Side-chain replacements in a nanobody against an N-acetyltransferase domain-containing protein

The target was an N-acetyltransferase domain-containing protein from the Bacteroidota/Chlorobiota group.

Target sequence: MENNYKVTNNETNQRFEIAIENEIAYLEYRWYKGDLALMHTLVPTEFKRRGIASSLVKFALEYAKEKQLKIIVYCPFVGKYLKNHTEYSFLIDREYTG

Starting nanobody, numbered sequentially rather than by an antibody scheme: QVQLQESGGGTVQPGGSLKLSCSAAPELTSRNYPLGWFRQAPGQEREFVAGILWIVGSTYYADSVKGRFTISRDNAMNAVYLQMNSVKAEDTAVYYCAAAHFGDTATLRFDDIYWGQGTQVTVSS

This is the structural model for those sequences.
Amino acid sequence: MENNYKVTNNETNQRFEIAIENEIAYLEYRWYKGDLALMHTLVPTEFKRRGIASSLVKFALEYAKEKQLKIIVYCPFVGKYLKNHTEYSFLIDREYTG
Amino acid sequence: QVQLQESGGGTVQPGGSLKLSCSAAPELTSRNYPLGWFRQAPGQEREFVAGILWIVGSTYYADSVKGRFTISRDNAMNAVYLQMNSVKAEDTAVYYCAAAHFGDTATLRFDDIYWGQGTQVTVSS
């Protein structure tokens, strides 16, 4: 397994984060109607295409699974990730599809 | 149907303690809603006091109460508690239990709020 990135949950800023050198990549979330709403993924340009965004999304989905939360998908990258990782589709709140 | 019901208000001496309780309807405790307390003193707007994310358990406090008040929850009782210690005259207010559909914990801004009926806390010698 190739994922060496440590993801942290910055609850103060409501972001799952990976620190890389002097930069931060993140997946921003909000709490909406009791769900984990996945809003926006940012990976600094120089660190794109290294699996960082996928690591952030996987962490968020595993976090939701462990905490027995549902998700709302606003972030397009999360939507794309889920198309290729349907094992997480059960997390999607059918009432709020983004 | 009552979604949030407060109890435990009353009169307390400065420096004393009081514990407020809020019974929440099951639909408010089946998801990770922010639940918590606001207060309103006469002639003032309601202000945030403390909140807890029901499922994950994270807690948040207004600066004016940090270190003096503690919010907690009891999953079995569907209850949220506010332990008020070292109370001051400025803590006199009607305290409202609240549940929000939207919460920004970085700015302590909450929206689409369900309110309880309120319980009076009076800090008086």

All structures and binding outcomes described here were estimated by computation, and none was measured.

Trial 1. The replacement Y33F removed the hydroxyl from a tyrosine in the nanobody's CDR1. The starting design could not be placed reliably on the target, so Y33 had no contacts to assign. Predicted binding was essentially unchanged. F33 lay against target K33 and G34 in the model, but losing the hydroxyl brought no evident advantage. The starting design remained the template, the best design so far and the one on which the next trial was built.

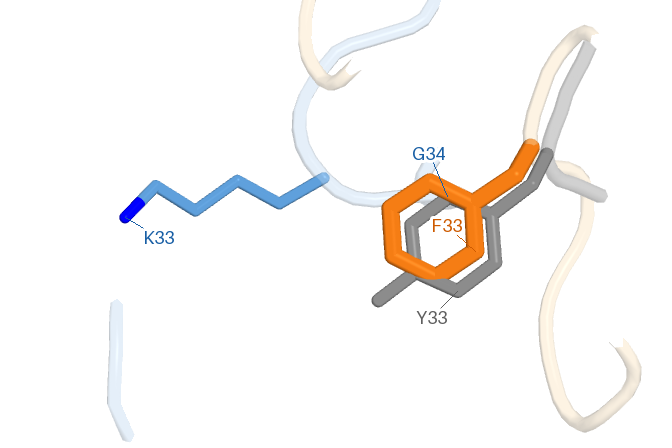
Y33F beside target K33 and G34, with the old side chain in gray, the new one in orange and target residues in blue. In every panel, a dashed line is a polar contact in that particular model; only those that persist from model to model count as bonds in the text.

Trial 2. Two replacements were made together in CDR3, H101R and F102D, again with no dependable picture of what the old residues touched. The pair was predicted to improve binding and became part of the template. R101 only grazed target K33, and D102 made similarly faint contact with target Y32 and K33. Exchanging a hydrophobic ring for a carboxylate near a lysine may have made the loop a better electrostatic match, but the contacts were too slight to establish this, and neither replacement could be credited alone.

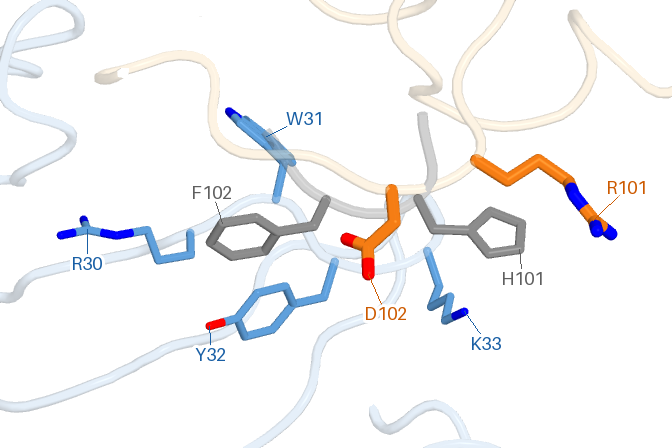
H101R and F102D with target R30, W31, Y32 and K33.

Trial 3. In CDR2, I55 rested against target L69. The replacement I55L kept the size and hydrophobicity of the side chain while moving its branch one carbon farther from the backbone. The variant ranked about level with the template, which was retained. L55 still met target L69, and the neighboring nanobody residue V56 picked up contacts with target K67 and L69. Either isomer seemed able to cover the target's leucine, and the added contacts did not amount to a predicted gain.

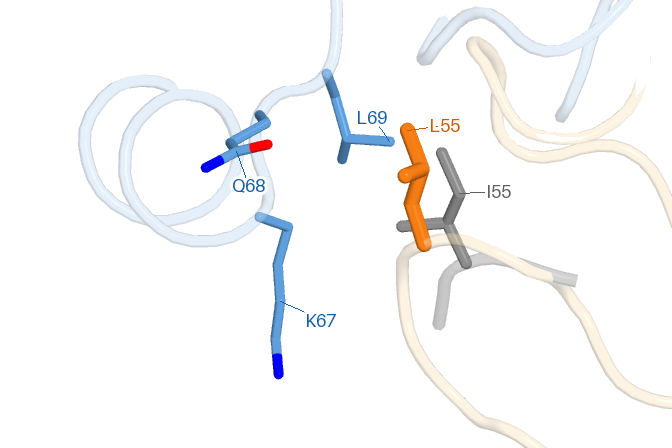
I55L with target K67, Q68 and L69.

Trial 4. I55W put a large, flat indole in place of the isoleucine that touched target L69. This was expected to reduce affinity sharply, and the template kept I55. The variant had no well-defined position on the target. Since tryptophan is also hydrophobic, its bulk and shape were the likelier problem at a spot that had accepted both isoleucine and leucine.

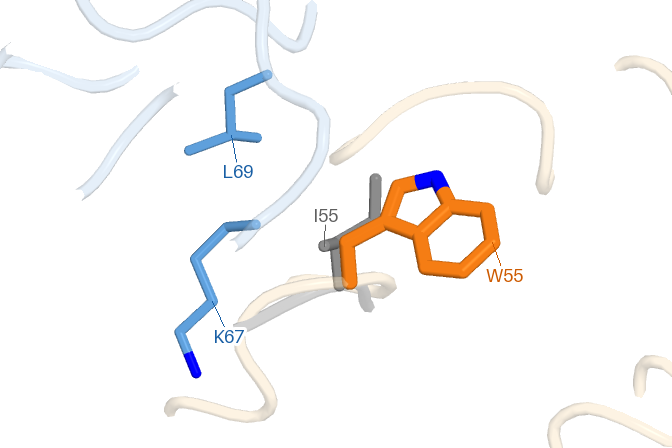
I55W with target K67 and L69.

Trial 5. I55Q was combined with D102Y, putting a polar amide at the contact with target L69 and an aromatic ring where aspartate had brushed target Y32 and K33. The modelled interface deteriorated, and neither replacement was kept. No reliable binding arrangement emerged. Glutamine may have been a poor partner for a leucine, and tyrosine lacked the negative charge that could complement a lysine, but their separate costs could not be told apart.

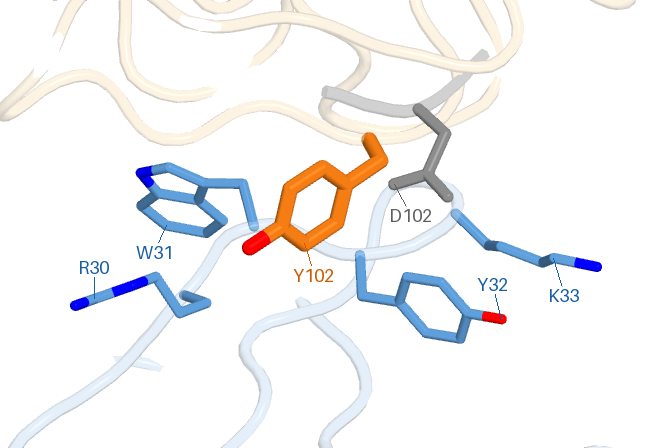
D102Y with target R30, W31, Y32 and K33.

Trial 6. Y33F was paired with D102F, which restored the starting residue at position 102. In the template, Y33 lay against target K33 and G34, while D102 lightly touched target Y32 and K33. The variant ranked lower and was set aside. Its placement on the target was uncertain. Y33F alone had been neutral in the starting design, so suspicion fell mainly on the loss of aspartate, although that earlier comparison involved a different CDR3.

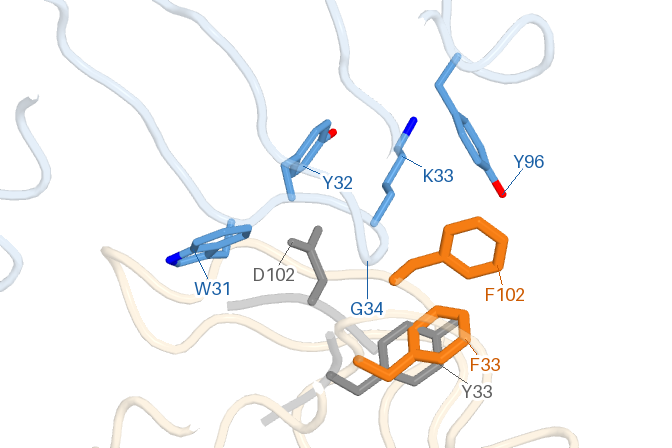
Y33F and D102F with target W31, Y32, K33, G34 and Y96.

Trial 7. L53I altered the CDR2 leucine that sat against target W31, and R101D reversed the charge of a CDR3 residue at the fringe of target K33. Together they were predicted to impair binding, so the template stood. The model no longer settled on a convincing complex. Isoleucine, branched next to the backbone, might have fitted the tryptophan less well, or an additional acid might have disturbed CDR3; this trial could not distinguish the two.

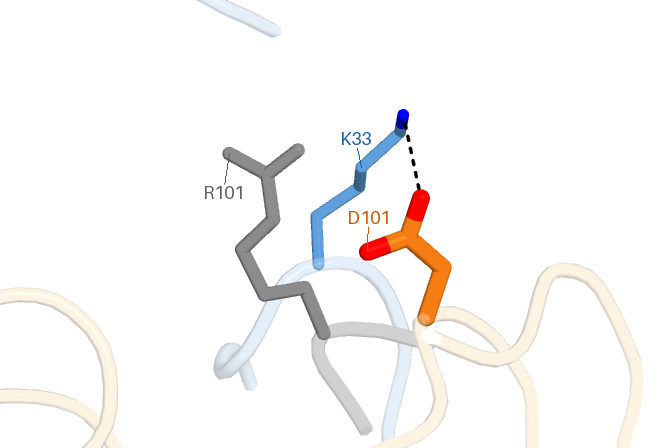
R101D with target K33.

Trial 8. Y33R exchanged the CDR1 ring lying on target K33 and G34 for a long, positively charged side chain. Binding was predicted to be severely impaired, and Y33 stayed. The variant could not be positioned with any certainty. A ring can lie flat against the hydrocarbon part of a lysine and the exposed backbone of a glycine. Arginine probably gave up that fit while also bringing a like charge close to target K33.

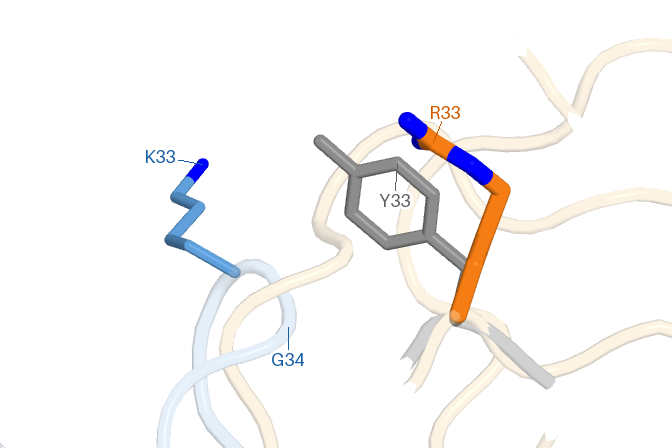
Y33R with target K33 and G34, the variant laid onto the earlier design's pose.

Trial 9. R31 in CDR1 formed salt bridges with target D35 and D93 and a hydrogen bond to the backbone of target K33. R31K kept its positive charge on a smaller end group. The replacement was expected to enhance affinity, and it entered the template. K31 preserved the salt bridges and settled against target G34, though the backbone hydrogen bond was gone. Elsewhere, nanobody I55 gained contact with target K67. The slimmer lysine may have reached the aspartates while letting the loop sit more comfortably, a reminder that a lost hydrogen bond need not mean a poorer interface.

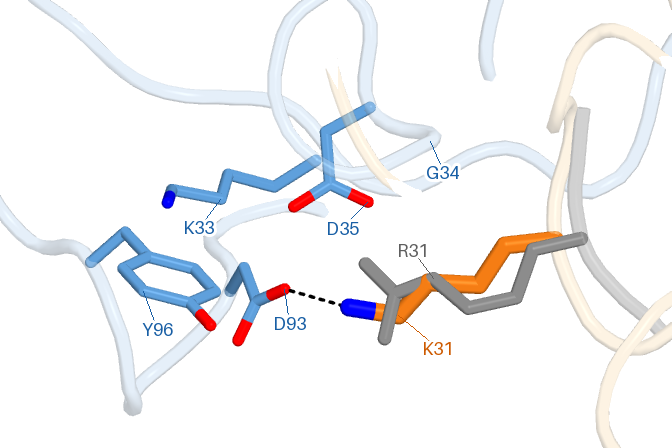
R31K with target K33, G34, D35, D93 and Y96.

Trial 10. I55L was tried on the template containing K31, in which I55 touched both K67 and L69 of the target. The modelled interface improved, and L55 was carried forward. The leucine itself touched only target L69, but nanobody V56 gained contacts with target Y63 and K67, and nanobody N32 with target G34. In CDR3, D102 lost a salt bridge with target K33, and T105 lost a hydrogen bond to target Q14. The nanobody appeared to have shifted, trading polar contacts for closer packing by CDR1 and CDR2. The same replacement had been neutral in trial 3, so its value seemed to depend on the residue at position 31.

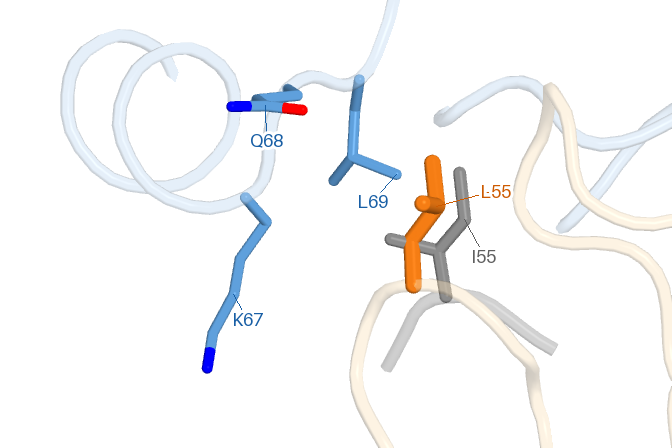
I55L with target K67, Q68 and L69.

Trial 11. D102 in CDR3 now rested on target K33 and hydrogen-bonded to its backbone. D102Q made this side chain longer and neutral. The variant ranked lower, leaving aspartate in the template. Q102 kept a hydrogen bond to the same backbone but leaned on target Y32 instead of K33. That bond was evidently not the whole story. Short length, negative charge near the lysine, or both probably mattered, in keeping with the poorer results for variants with aromatic residues here.

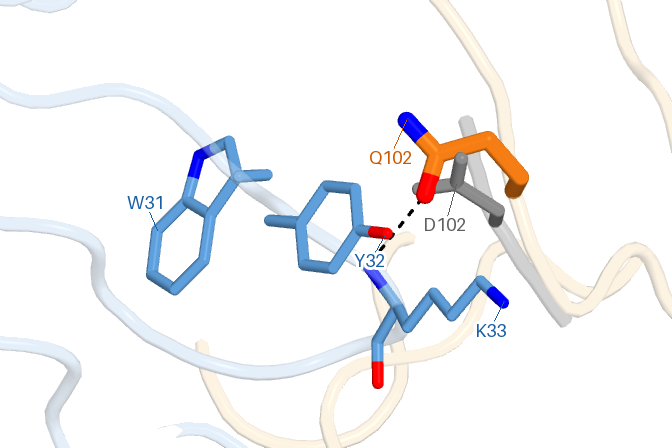
D102Q with target W31, Y32 and K33.

Trial 12. T105Y introduced a large aromatic side chain at a CDR3 position where threonine no longer had any consistent contact with the target. It was predicted to improve binding, and the variant became the template. Y105 made no lasting contact either, so the interface contacts did not explain the gain. An effect on the shape of CDR3 was possible but was not demonstrated.

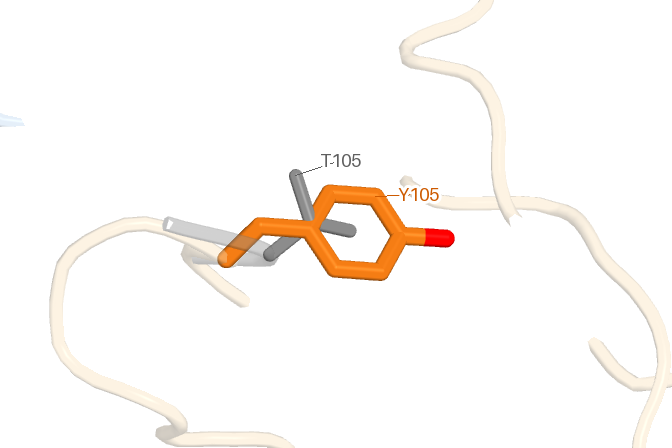
T105Y, with no target residue close enough to be drawn.

Trial 13. Y33F was applied to the updated template, whose Y33 still lay on target K33 and G34. Expected affinity was about the same, and tyrosine was retained. F33 covered the same target residues. As in trial 1, the hydroxyl appeared dispensable, suggesting that the ring supplied the useful contact.

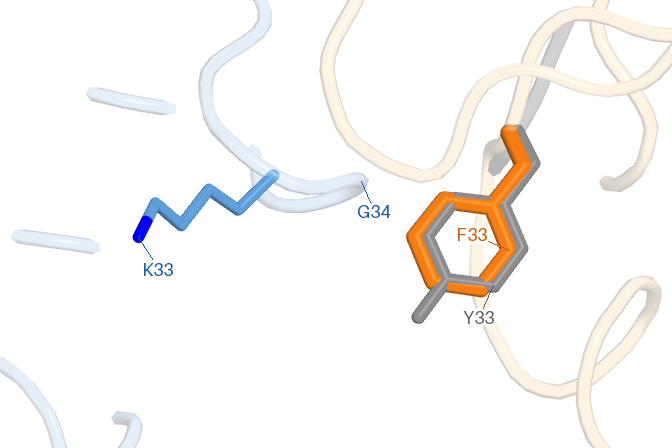
Y33F with target K33 and G34.

Trial 14. R101D was made on its own, replacing the CDR3 arginine that only skimmed target K33 and G34. The replacement was expected to reduce affinity and was not adopted. D101 nevertheless formed a salt bridge with target K33, so the visible contacts did not account for the decline. Arginine may have supported the loop's conformation or offset the nearby nanobody acids D102 and D104. An attractive new charge pair was not enough to make a better design, and the result suggested that R101D had contributed to the loss in trial 7.

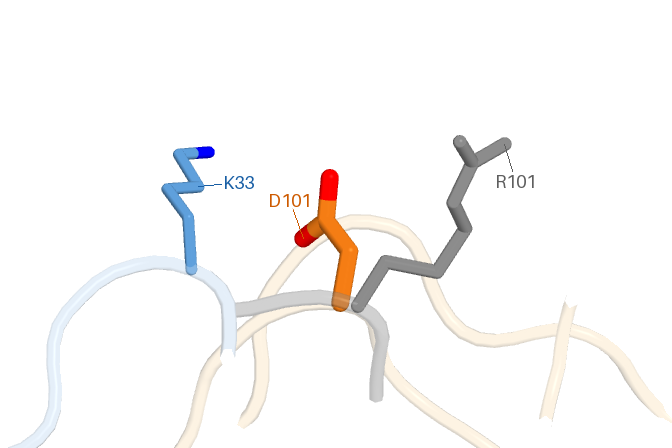
R101D with target K33.

Trial 15. Y33L replaced the CDR1 ring on target K33 and G34 with a smaller, branched hydrocarbon. The modelled interface deteriorated, and the template was unchanged. L33 still touched target K33 but no longer reached G34, and nanobody D104 lost its hydrogen bond to target Q14. Taken with the phenylalanine and arginine variants, this suggested that the position needed a broad aromatic face spanning both target residues, which hydrophobicity alone could not supply.

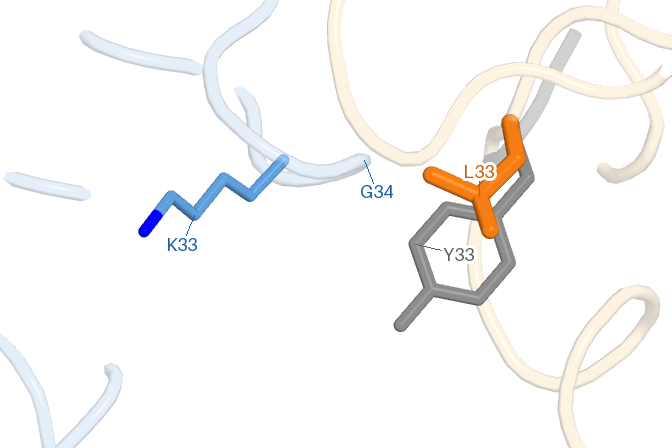
Y33L with target K33 and G34.

Trial 16. N32 in CDR1 was nestled against target W31, G34 and L69, and its backbone hydrogen-bonded to the backbone of G34. N32Y substituted a much larger side chain. The variant ranked far lower and was discarded. No trustworthy complex was obtained. Tyrosine probably could not fit the space occupied by asparagine. A backbone hydrogen bond requires no particular side chain, but a bulky one can hold the two chains too far apart to form it.

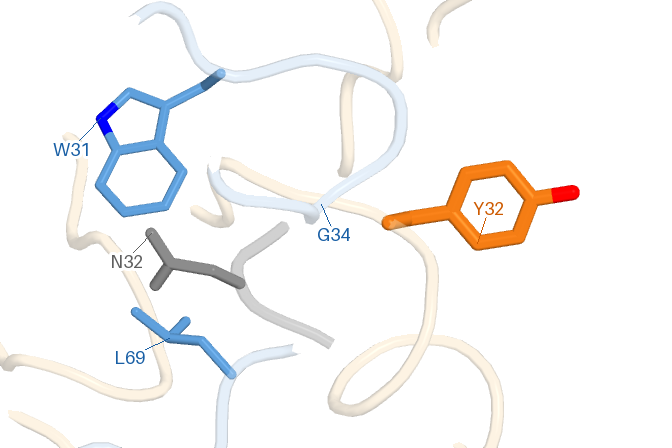
N32Y with target W31, G34 and L69, the variant laid onto the earlier design's pose.

Trial 17. K31R and D102F returned two positions to their starting residues. K31 had touched target G34 and paired with D35 and D93, while D102 had contacted target K33 and bonded to its backbone. The combination was expected to reduce affinity greatly, so K31 and D102 remained. The variant's position on the target was unresolved. Both replacements may have contributed, since lysine had outranked arginine in trial 9 and every departure from D102 had been part of a poorer design.

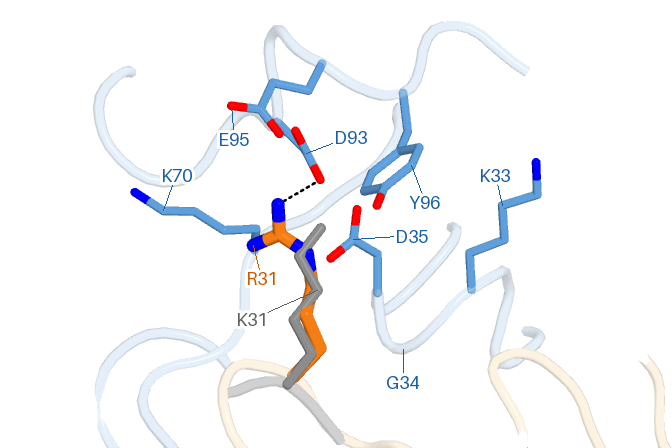
K31R with target K33, G34, D35, K70, D93, E95 and Y96.

Trial 18. R101L and D102F exchanged adjacent charged CDR3 residues for hydrophobic ones. R101 had been at the edge of target K33 and G34, and D102 had rested on K33 with a hydrogen bond to its backbone. The pair was predicted to impair binding substantially and was not kept. L101 formed a backbone-to-backbone hydrogen bond with target K33, F102 lay against target R30 and Y32, and nanobody D104 lost its hydrogen bond to target Q14. The loop seemed to have rearranged, with new contacts that failed to compensate for the old ones. The cost could not be divided between the replacements.

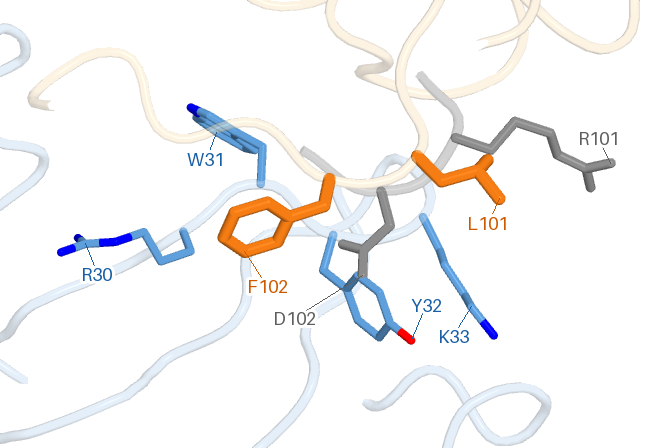
R101L and D102F with target R30, W31, Y32 and K33, the old binder laid onto the new pose.

The best design overall was the template established in trial 12, carrying R31K, I55L, H101R, F102D and T105Y. It ranked far higher than the starting nanobody, and its interface was predicted with confidence.

Final sequence: QVQLQESGGGTVQPGGSLKLSCSAAPELTSKNYPLGWFRQAPGQEREFVAGILWLVGSTYYADSVKGRFTISRDNAMNAVYLQMNSVKAEDTAVYYCAAARDGDYATLRFDDIYWGQGTQVTVSS

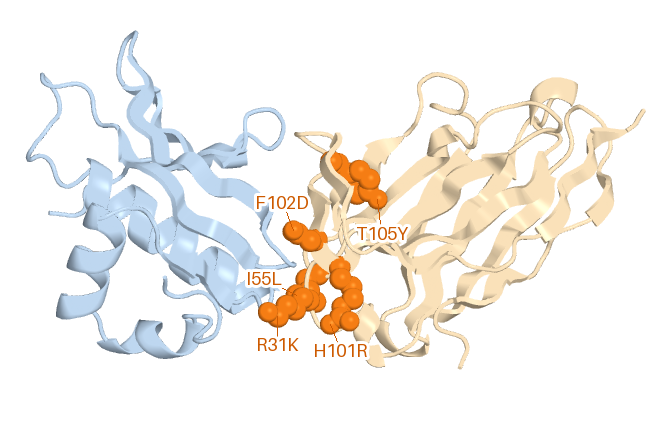
The whole final complex, with the target in pale blue, the nanobody in pale orange and the side chains that differ from the start as orange spheres.

The predictions favored a binder that fitted closely around the target's strand and loop from W31 to D35. In CDR1, this meant a positive charge at position 31, preferably lysine, for target D35 and D93; a compact residue such as asparagine at 32, allowing a backbone bond to target G34; and tyrosine or phenylalanine at 33 to cover target K33 and G34. In CDR2, medium-sized aliphatic side chains suited the neighboring patch, with L53 on target W31, L55 on target L69, and V56 against target W31, Y63, K67 and L69.

In CDR3, the models favored aspartate at 102 beside target K33, along with R101 and Y105, whose benefits their contacts did not explain. Further support came from positions that were never varied: nanobody S58 hydrogen-bonded to target E11, D104 and A106 engaged target Q14, and R109 bonded to the backbone of target W31. The predictions argued against bulky rings at nanobody positions 32 and 55, leucine or arginine at 33, an acid at 101, and glutamine at 102. Aromatic residues at 102 also looked unfavorable, although they were only introduced alongside other replacements.